Edits to a Nanobody Aimed at the Helical Face of a Comamonadaceae Response Regulator

A phenylalanine gives this site its character: a large, greasy aromatic ring on a helical surface that also carries two aspartates and a histidine. The target is a response regulator from Comamonadaceae, possibly only one domain of the full protein; such proteins relay signals in bacterial two-component systems. The binder is a nanobody of 120 residues. Both chains are numbered sequentially from their first residue, so the positions do not follow an antibody numbering scheme.

Target sequence: MHLQAYVIEDNPTIRENLVGTLEELTSVRVAGTSATEDEAIGWIEANPDGWDLVIVDLFLKQGSGIHLAERIARRRPSQKIVVFSNYINPSVRKRCAQIGVDAVFDKSTEIDALVDYCAHQCFRIAQAHREAA

Starting binder sequence: QVQLQESGGGLVQAGGSLRLSCAASGSKESIRSAGWYRQAPGKQRELVAHSFITMGPAYADSVKGRFTISRDNAKNTVYLQMNSLKPEDTAVYYCNAVLMTGSSILKLYWGQGTQVTVSS

Structure prediction before any mutation:
């Protein structure tokens, strides 16, 4: 019973640490990662049912995380989009809410909240699977 | 070095109550999230209850309405109040908890377990 996550983050050290933290502290399985908007869109379009959670950095060297979130906003209700980024302010939070992002976490202060959110999503997915059987 | 220690297990008659405690030592940081799990002989370990940072707790269907998870951050302790106990609740109960250590690193810890035996 593993929540399938996809991570978009162009800093390889941050990306590796995030993946390790999620897989160590929760039952998340990271199905893939990308460093660019175009790579992320390519993977998501090829795997429309292959993910339960997408974690997006807004500030990418190649492409835009906010634009990525807009492009994938139409999804199944069980699929969640979360933002994990620096420079989160009220304007950014408002725009993410307008797009339909499910949660926003500041990299500098909210890693524990992100991990807790992911753990909660693992529980939700596990409960849904039991009920559907 | 963070350690979790469960206590409060024992033998109890069906219909009785027990309160389990899980105390964290070796850290000045509060428990971030925590859960109770149980494992009966020959069975897989299963989630019983989980306390989240910002969301209400979650419970296994088999214990809803009978068990309550709570915490006391001043004592860095998580509790499981178990009421209306049944023989099928017999298991070793384990707690786990996430704490911040050192340089803002999150780590998951497990306790050693406490036996709960419910006689009919």

All structures and all gains, losses and neutral results described here are computed, not measured.

The phenylalanine is Phe123 of the target. Target residues Ile111, Asp112, Val115, Asp116, Ala119 and His120 lead up to it, and Leu25 contributes from elsewhere in the fold. In the starting model, CDR1 of the binder supplies Arg32, which forms a salt bridge with target Asp112. CDR2 supplies most of the rest: Phe52 lies against Asp116, Ala119 and His120; Ile53 touches Asp112 and Asp116, and its backbone hydrogen-bonds to Asp116; Met55 covers Asp116 and His120; and Ala58 meets Phe123. From CDR3, Leu106 fits among Leu25, Ile111, Asp112 and Val115. Two framework residues help at the edge, Leu47 against Phe123 and Asp61 through a hydrogen bond to Gln127.

1. Round 1 combines Thr54Ser and Ala58Met in CDR2 with Leu108Gly in CDR3. With these edits introduced, the predicted affinity of the binder for the target rises plainly, and all three are carried forward. Position 58 changes most. The small Ala58 reaches only Phe123 of the target, whereas Met58 also touches His120 and Gln127, and the longer nonpolar side chain probably suits the phenylalanine better. Position 54 stays at the margin of Asp116, and position 108 keeps only a slight contact with Leu25 after giving up one with Glu24. Binder Met100, itself unedited, now reaches Asp112. Because the edits arrive together, the gain cannot be assigned to any one of them.

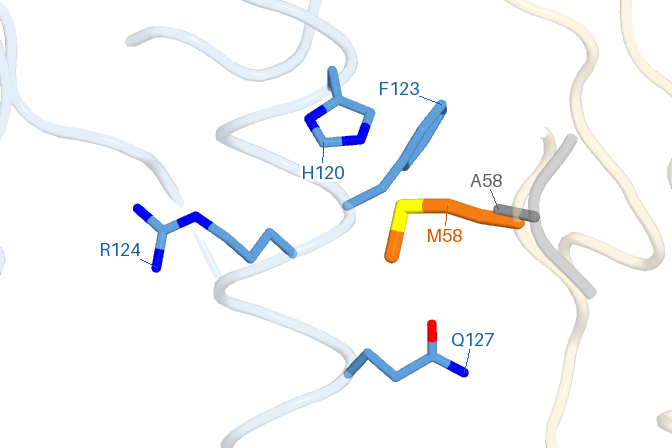
Close-up of Ala58Met, with the old side chain in gray, the new one in orange and target residues His120, Phe123, Arg124 and Gln127 in blue. Dashes in these pictures mark polar contacts in a single prediction; the discussion ignores those that don't recur across predictions.

2. Round 2 makes the single edit Met55Tyr in CDR2. It renders the binder much stickier toward the target in the prediction, and Tyr55 joins the current lead. Met55 lies over Asp116 and His120 of the target; Tyr55 keeps both and adds Tyr117. A broad aromatic ring with a polar hydroxyl is a reasonable match for a patch made of an acid, a histidine and a tyrosine, which may account for the gain. The neighborhood shifts as well: the backbone of binder Ser54 now hydrogen-bonds to Asp116, while Met100 lets go of Asp112.

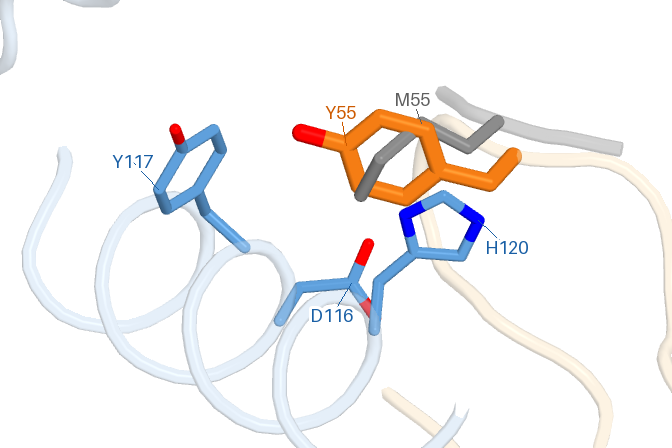
Close-up of Met55Tyr beside target residues Asp116, Tyr117 and His120.

3. Round 3 makes the edit Phe52Tyr, also in CDR2. Relative to the current lead, it seems to disfavor complex formation strongly, again as a prediction, so Phe52 is retained. The listed contacts do not explain this: Tyr52 still touches Asp116, Ala119 and His120 of the target, just as Phe52 does. The only chemical difference is one hydroxyl group, and a plausible inference is that this position pays a price for added polarity. An unchanged set of neighbors is therefore no guarantee of an equally good fit.

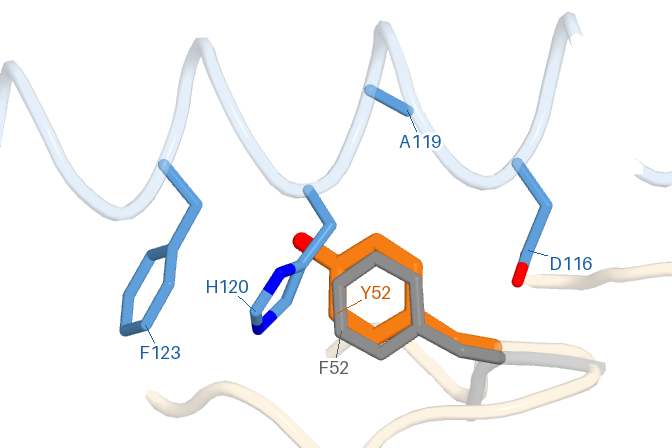
Close-up of Phe52Tyr beside target residues Asp116, Ala119, His120 and Phe123.

4. Round 4 joins Tyr55Glu and Tyr59Lys in CDR2 to Leu106Val in CDR3. With this set introduced, the predicted affinity falls sharply, and the current lead stands. In that lead, Tyr55 covers Asp116, Tyr117 and His120 of the target, Tyr59 only grazes Phe123, and Leu106 sits among Leu25, Ile111, Asp112 and Val115. The variant has no reliably modelled placement, so its new contacts cannot be read. Glu55 would bring a negative charge toward Asp116, an unfavorable pairing that may contribute. The separate effects of Lys59 and the shorter Val106 remain unknown.

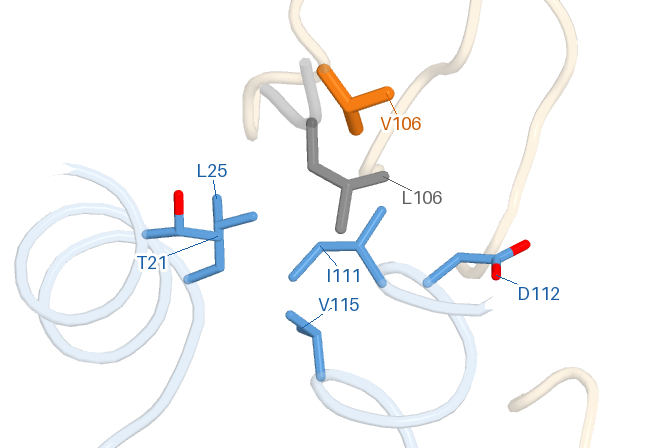
Close-up of Leu106Val, with the variant laid onto the earlier design's pose, beside target residues Thr21, Leu25, Ile111, Asp112 and Val115.

5. Round 5 changes three CDR2 residues at once: Phe52Tyr, Ile53Met and Tyr55His. The prediction makes the binder far less sticky toward the target, and none of the edits is kept. Tyr52 again preserves the contacts of Phe52. Met53 holds Asp112 and Asp116, keeps the backbone hydrogen bond to Asp116, and adds Ala113. His55, by contrast, retains only His120 and loses Asp116 and Tyr117, perhaps because its ring is smaller than that of tyrosine. Phe52Tyr is already unfavorable alone in round 3, so it may weigh on this set too, but the round does not show what Met53 or His55 does individually.

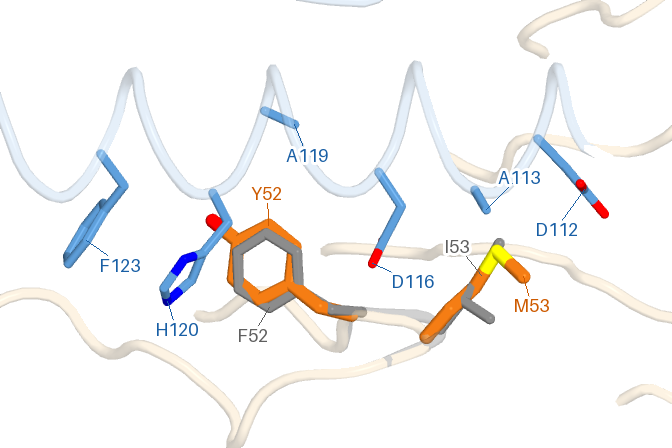
Close-up of Phe52Tyr and Ile53Met beside target residues Asp112, Ala113, Asp116, Ala119, His120 and Phe123.

6. Round 6 spans all three CDRs with Arg32Lys, Tyr55Arg and Leu106Phe. Relative to the current lead, the combination seems to disfavor complex formation by a large margin in the prediction, and it is set aside. Before the edits, Arg32 pairs with Asp112 of the target, Tyr55 covers the Asp116, Tyr117 and His120 patch, and Leu106 fills the space by Leu25, Ile111, Asp112 and Val115. Afterward the model offers no dependable placement for any of the three. Lys32 keeps the positive charge and Arg55 adds one near acidic Asp116, so charge alone would not forecast this loss. The contacts cannot say which edit is responsible.

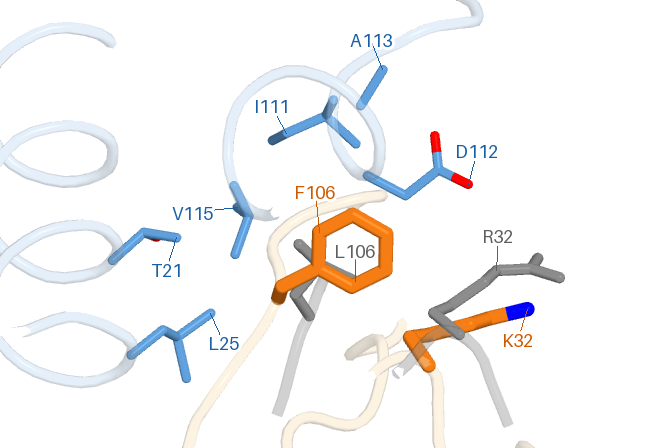
Close-up of Leu106Phe and Arg32Lys beside target residues Thr21, Leu25, Ile111, Asp112, Ala113 and Val115.

7. Round 7 returns to a single position with Tyr55Leu. With it introduced, the predicted affinity drops steeply, and Tyr55 stays. Leu55 keeps His120 of the target but gives up Asp116 and Tyr117. The backbone hydrogen bond from binder Ser54 to Asp116 disappears too, and binder Asp61 comes near Glu131, a pairing of like charges. Leucine is nonpolar but smaller than tyrosine and has no ring, so grease alone seems not to be enough here.

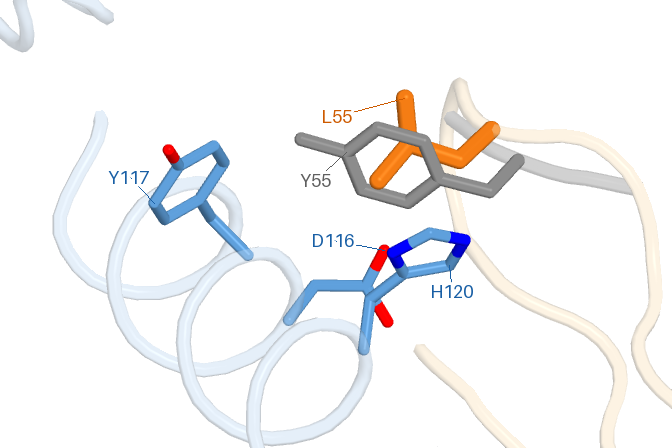
Close-up of Tyr55Leu beside target residues Asp116, Tyr117 and His120.

8. Round 8 combines Ile53Val and Ser54Thr in CDR2 with Lys107Arg in CDR3. The binder becomes much less sticky toward the target by prediction, and the current lead is unchanged. Val53 keeps its contact and backbone hydrogen bond with Asp116 but no longer touches Asp112, which fits its shorter side chain. Thr54 preserves the backbone hydrogen bond to Asp116, and Arg107, like Lys107, has only a slight contact with Leu25. Elsewhere, binder Met100 loses Ile111. The visible losses are modest beside the size of the predicted drop, and the round does not separate the three edits.

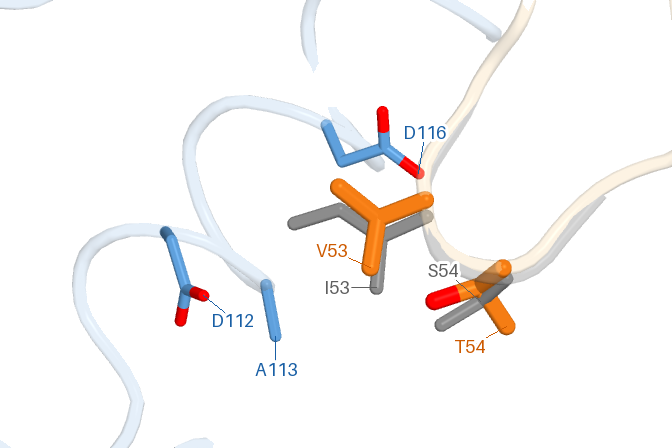
Close-up of Ile53Val and Ser54Thr beside target residues Asp112, Ala113 and Asp116.

9. Round 9 tests Val98Ile in CDR3. Relative to the current lead, it seems to leave complex formation about where it was, as a prediction, and Val98 is kept. Val98 only brushes Leu25 of the target; Ile98, one carbon larger, makes a fuller contact with the same residue, and binder Met100 regains Asp112. These additions bring no clear predicted benefit. A slightly larger nonpolar side chain appears to be tolerated at this edge.

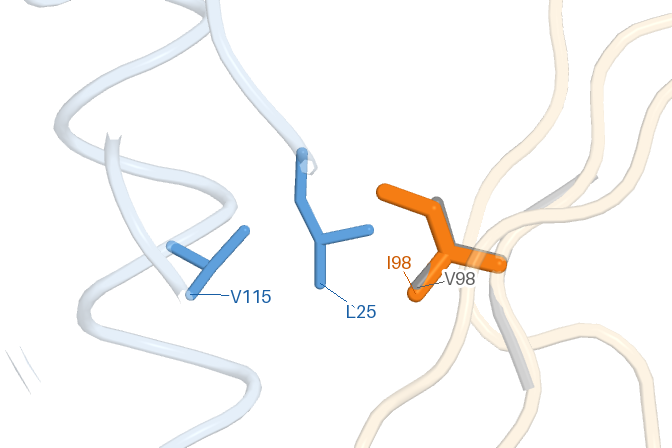
Close-up of Val98Ile beside target residues Leu25 and Val115.

10. Round 10 makes the edit Tyr55Gln. With it introduced, the predicted affinity falls by a large amount, and Tyr55 remains in place. Gln55 touches His120 of the target but neither Asp116 nor Tyr117, and the backbone hydrogen bond from Ser54 to Asp116 is lost. Glutamine is polar and uncharged, yet it lacks the aromatic surface of tyrosine, which probably matters for covering this patch. The pattern of lost contacts matches that of Leu55, although the two side chains differ in polarity.

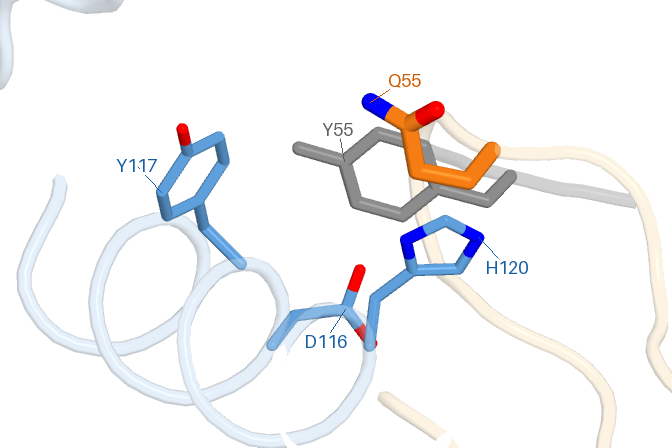
Close-up of Tyr55Gln beside target residues Asp116, Tyr117 and His120.

11. Round 11 makes the edit Ile53Tyr. The binder turns plainly less sticky toward the target in the prediction, and Ile53 is retained. Tyr53 still touches Asp116 and keeps the backbone hydrogen bond to it, but contact with Asp112 is gone, and binder Met100 loses Ile111. The bulky, rigid ring may fit poorly in a place that Ile53 fills while reaching both aspartates. An aromatic residue thus does not serve equally well at every CDR2 position.

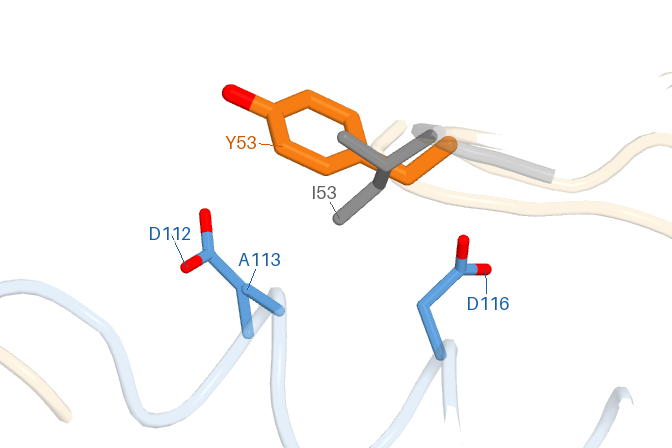
Close-up of Ile53Tyr beside target residues Asp112, Ala113 and Asp116.

12. Round 12 makes the edit Ile53Met by itself. Relative to the current lead, it seems to favor complex formation, a plain predicted improvement, and Met53 is carried forward. It retains Asp112 and Asp116 of the target, keeps the backbone hydrogen bond to Asp116, and gains Ala113. A longer, flexible, nonpolar side chain likely reaches this small residue without giving up the others. The same edit appears in the unfavorable set of round 5, which shows how a helpful change can be hidden by its companions.

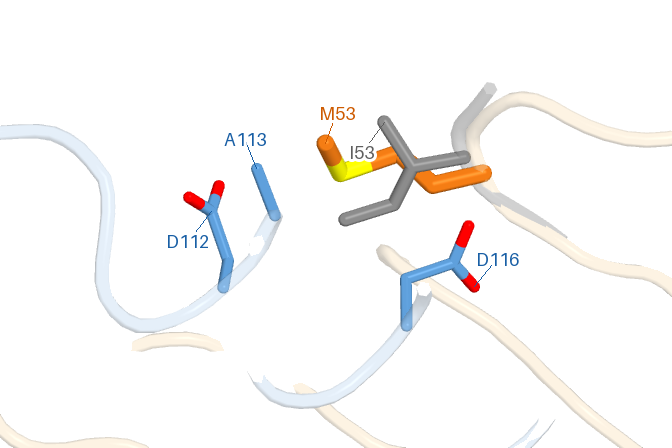
Close-up of Ile53Met beside target residues Asp112, Ala113 and Asp116.

13. Round 13 makes the edit Phe52Leu. With it introduced, the predicted affinity falls plainly, and Phe52 is kept. In the current lead, Phe52 touches Asp116, Ala119, His120 and Phe123 of the target; Leu52 holds all of these except Ala119. Leucine stays nonpolar but is smaller and lacks the aromatic ring, so some of the surface that phenylalanine covers is probably left open.

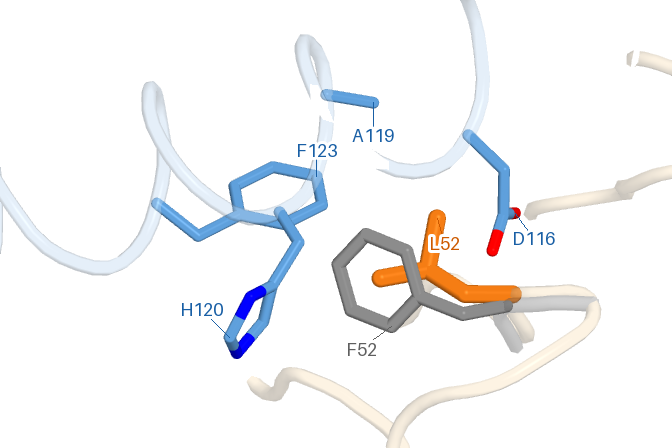
Close-up of Phe52Leu beside target residues Asp116, Ala119, His120 and Phe123.

14. Round 14 makes the edit Tyr55Glu alone. The prediction renders the binder far less sticky toward the target, and Tyr55 stays. The contacts of Tyr55 with Asp116, Tyr117 and His120 have no trustworthy counterpart in the variant, whose placement is not confidently modelled. A negative side chain facing Asp116 is a likely source of trouble. This single edit also suggests that Glu55 could have driven much of the loss in round 4, although the lead then carried Ile53 instead of Met53.

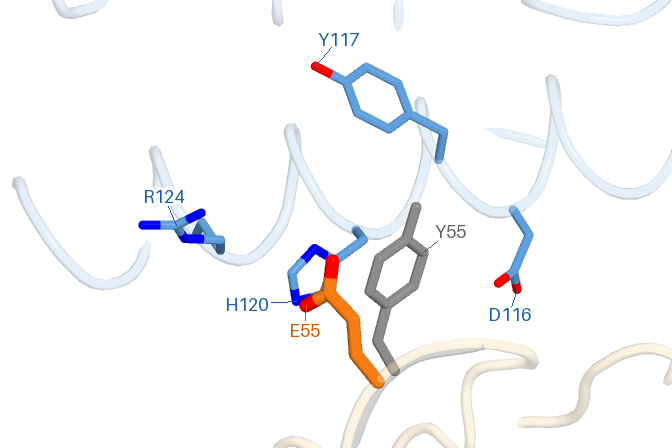
Close-up of Tyr55Glu, with the variant laid onto the earlier design's pose, beside target residues Asp116, Tyr117, His120 and Arg124.

15. Round 15 makes the edit Arg32Gly in CDR1. Relative to the current lead, it seems to disfavor complex formation, plainly but not drastically, in the prediction, and Arg32 is retained. Arg32 both touches Asp112 of the target and forms a salt bridge with it. Gly32, with no side chain to offer, has no lasting contact with the target. Loss of the opposite-charge pairing is the simplest reading.

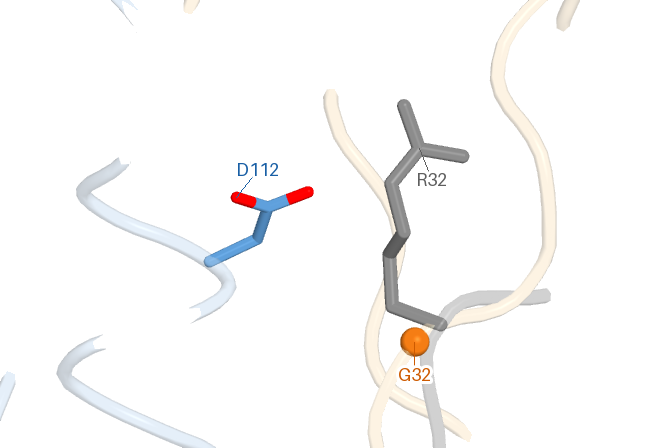
Close-up of Arg32Gly beside target residue Asp112.

16. Round 16 makes the edit Phe52His. With it introduced, the predicted affinity falls heavily, and the current lead keeps Phe52. The phenylalanine's contacts with Asp116, Ala119, His120 and Phe123 are not replaced by any that can be read with confidence, because the variant lacks a reliable modelled position. Histidine has a ring, but a smaller and more polar one, which probably suits this nonpolar role less well.

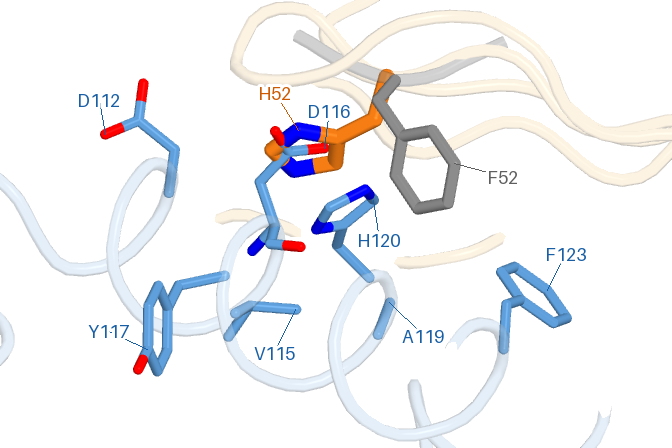
Close-up of Phe52His, with the variant laid onto the earlier design's pose, beside target residues Asp112, Val115, Asp116, Tyr117, Ala119, His120 and Phe123.

The best design overall is the one reached in round 12. It differs from the start by Ile53Met, Thr54Ser, Met55Tyr, Ala58Met and Leu108Gly, and its predicted binding is far better than that of the starting design.

Final binder sequence: QVQLQESGGGLVQAGGSLRLSCAASGSKESIRSAGWYRQAPGKQRELVAHSFMSYGPMYADSVKGRFTISRDNAKNTVYLQMNSLKPEDTAVYYCNAVLMTGSSILKGYWGQGTQVTVSS

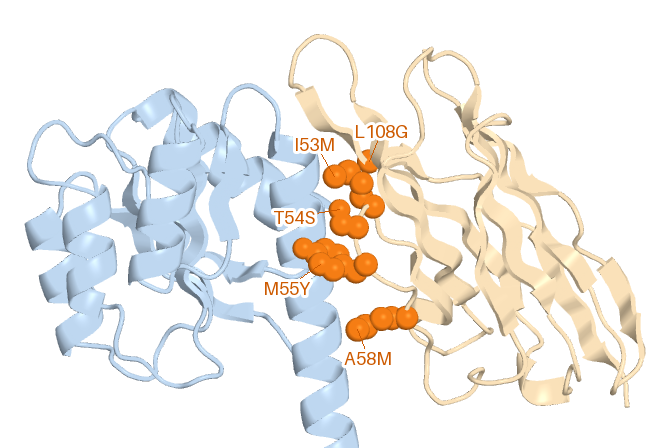
The whole final complex, with the target in pale blue, the binder in pale orange and the side chains that differ from the start shown as orange spheres.

What this target wants, as far as the predictions show, is a CDR2 that covers the helical face from Asp112 to Phe123, with support from CDR1 and CDR3. At binder position 55 they favor tyrosine, a large aromatic side chain with some polarity, over Asp116, Tyr117 and His120. Methionine is workable but weaker; leucine, glutamine and glutamate are all strongly unfavorable alone, while histidine and arginine appear only in losing combinations. At position 52 they favor phenylalanine: tyrosine and histidine cost a great deal, and leucine costs less but still plainly.

Position 53 favors the long, flexible methionine over isoleucine, and tyrosine is worse than isoleucine; valine is tested only in an unfavorable set. Position 32 favors arginine, whose positive charge answers Asp112, over glycine; lysine is not tested alone. Methionine at 58 is a sensible partner for Phe123, but its benefit is never separated from those of Ser54 and Gly108. Leucine at 106 lies well against Leu25, Asp112 and Val115, yet its replacements were tried only alongside other edits, so its importance is less certain. Position 98 accepts valine or isoleucine about equally.

Smaller supports complete the modelled interface: backbone hydrogen bonds from Met53 and Ser54 to Asp116, a side-chain hydrogen bond from Ser104 to the backbone of Ser108, and a salt bridge between Asp61 and Arg130. For a new binder to this site, the predictions favor a nonpolar aromatic at 52, a tyrosine at 55 and a positive charge facing Asp112. They advise against added polarity at 52, and against a negative charge or a smaller side chain without a ring at 55.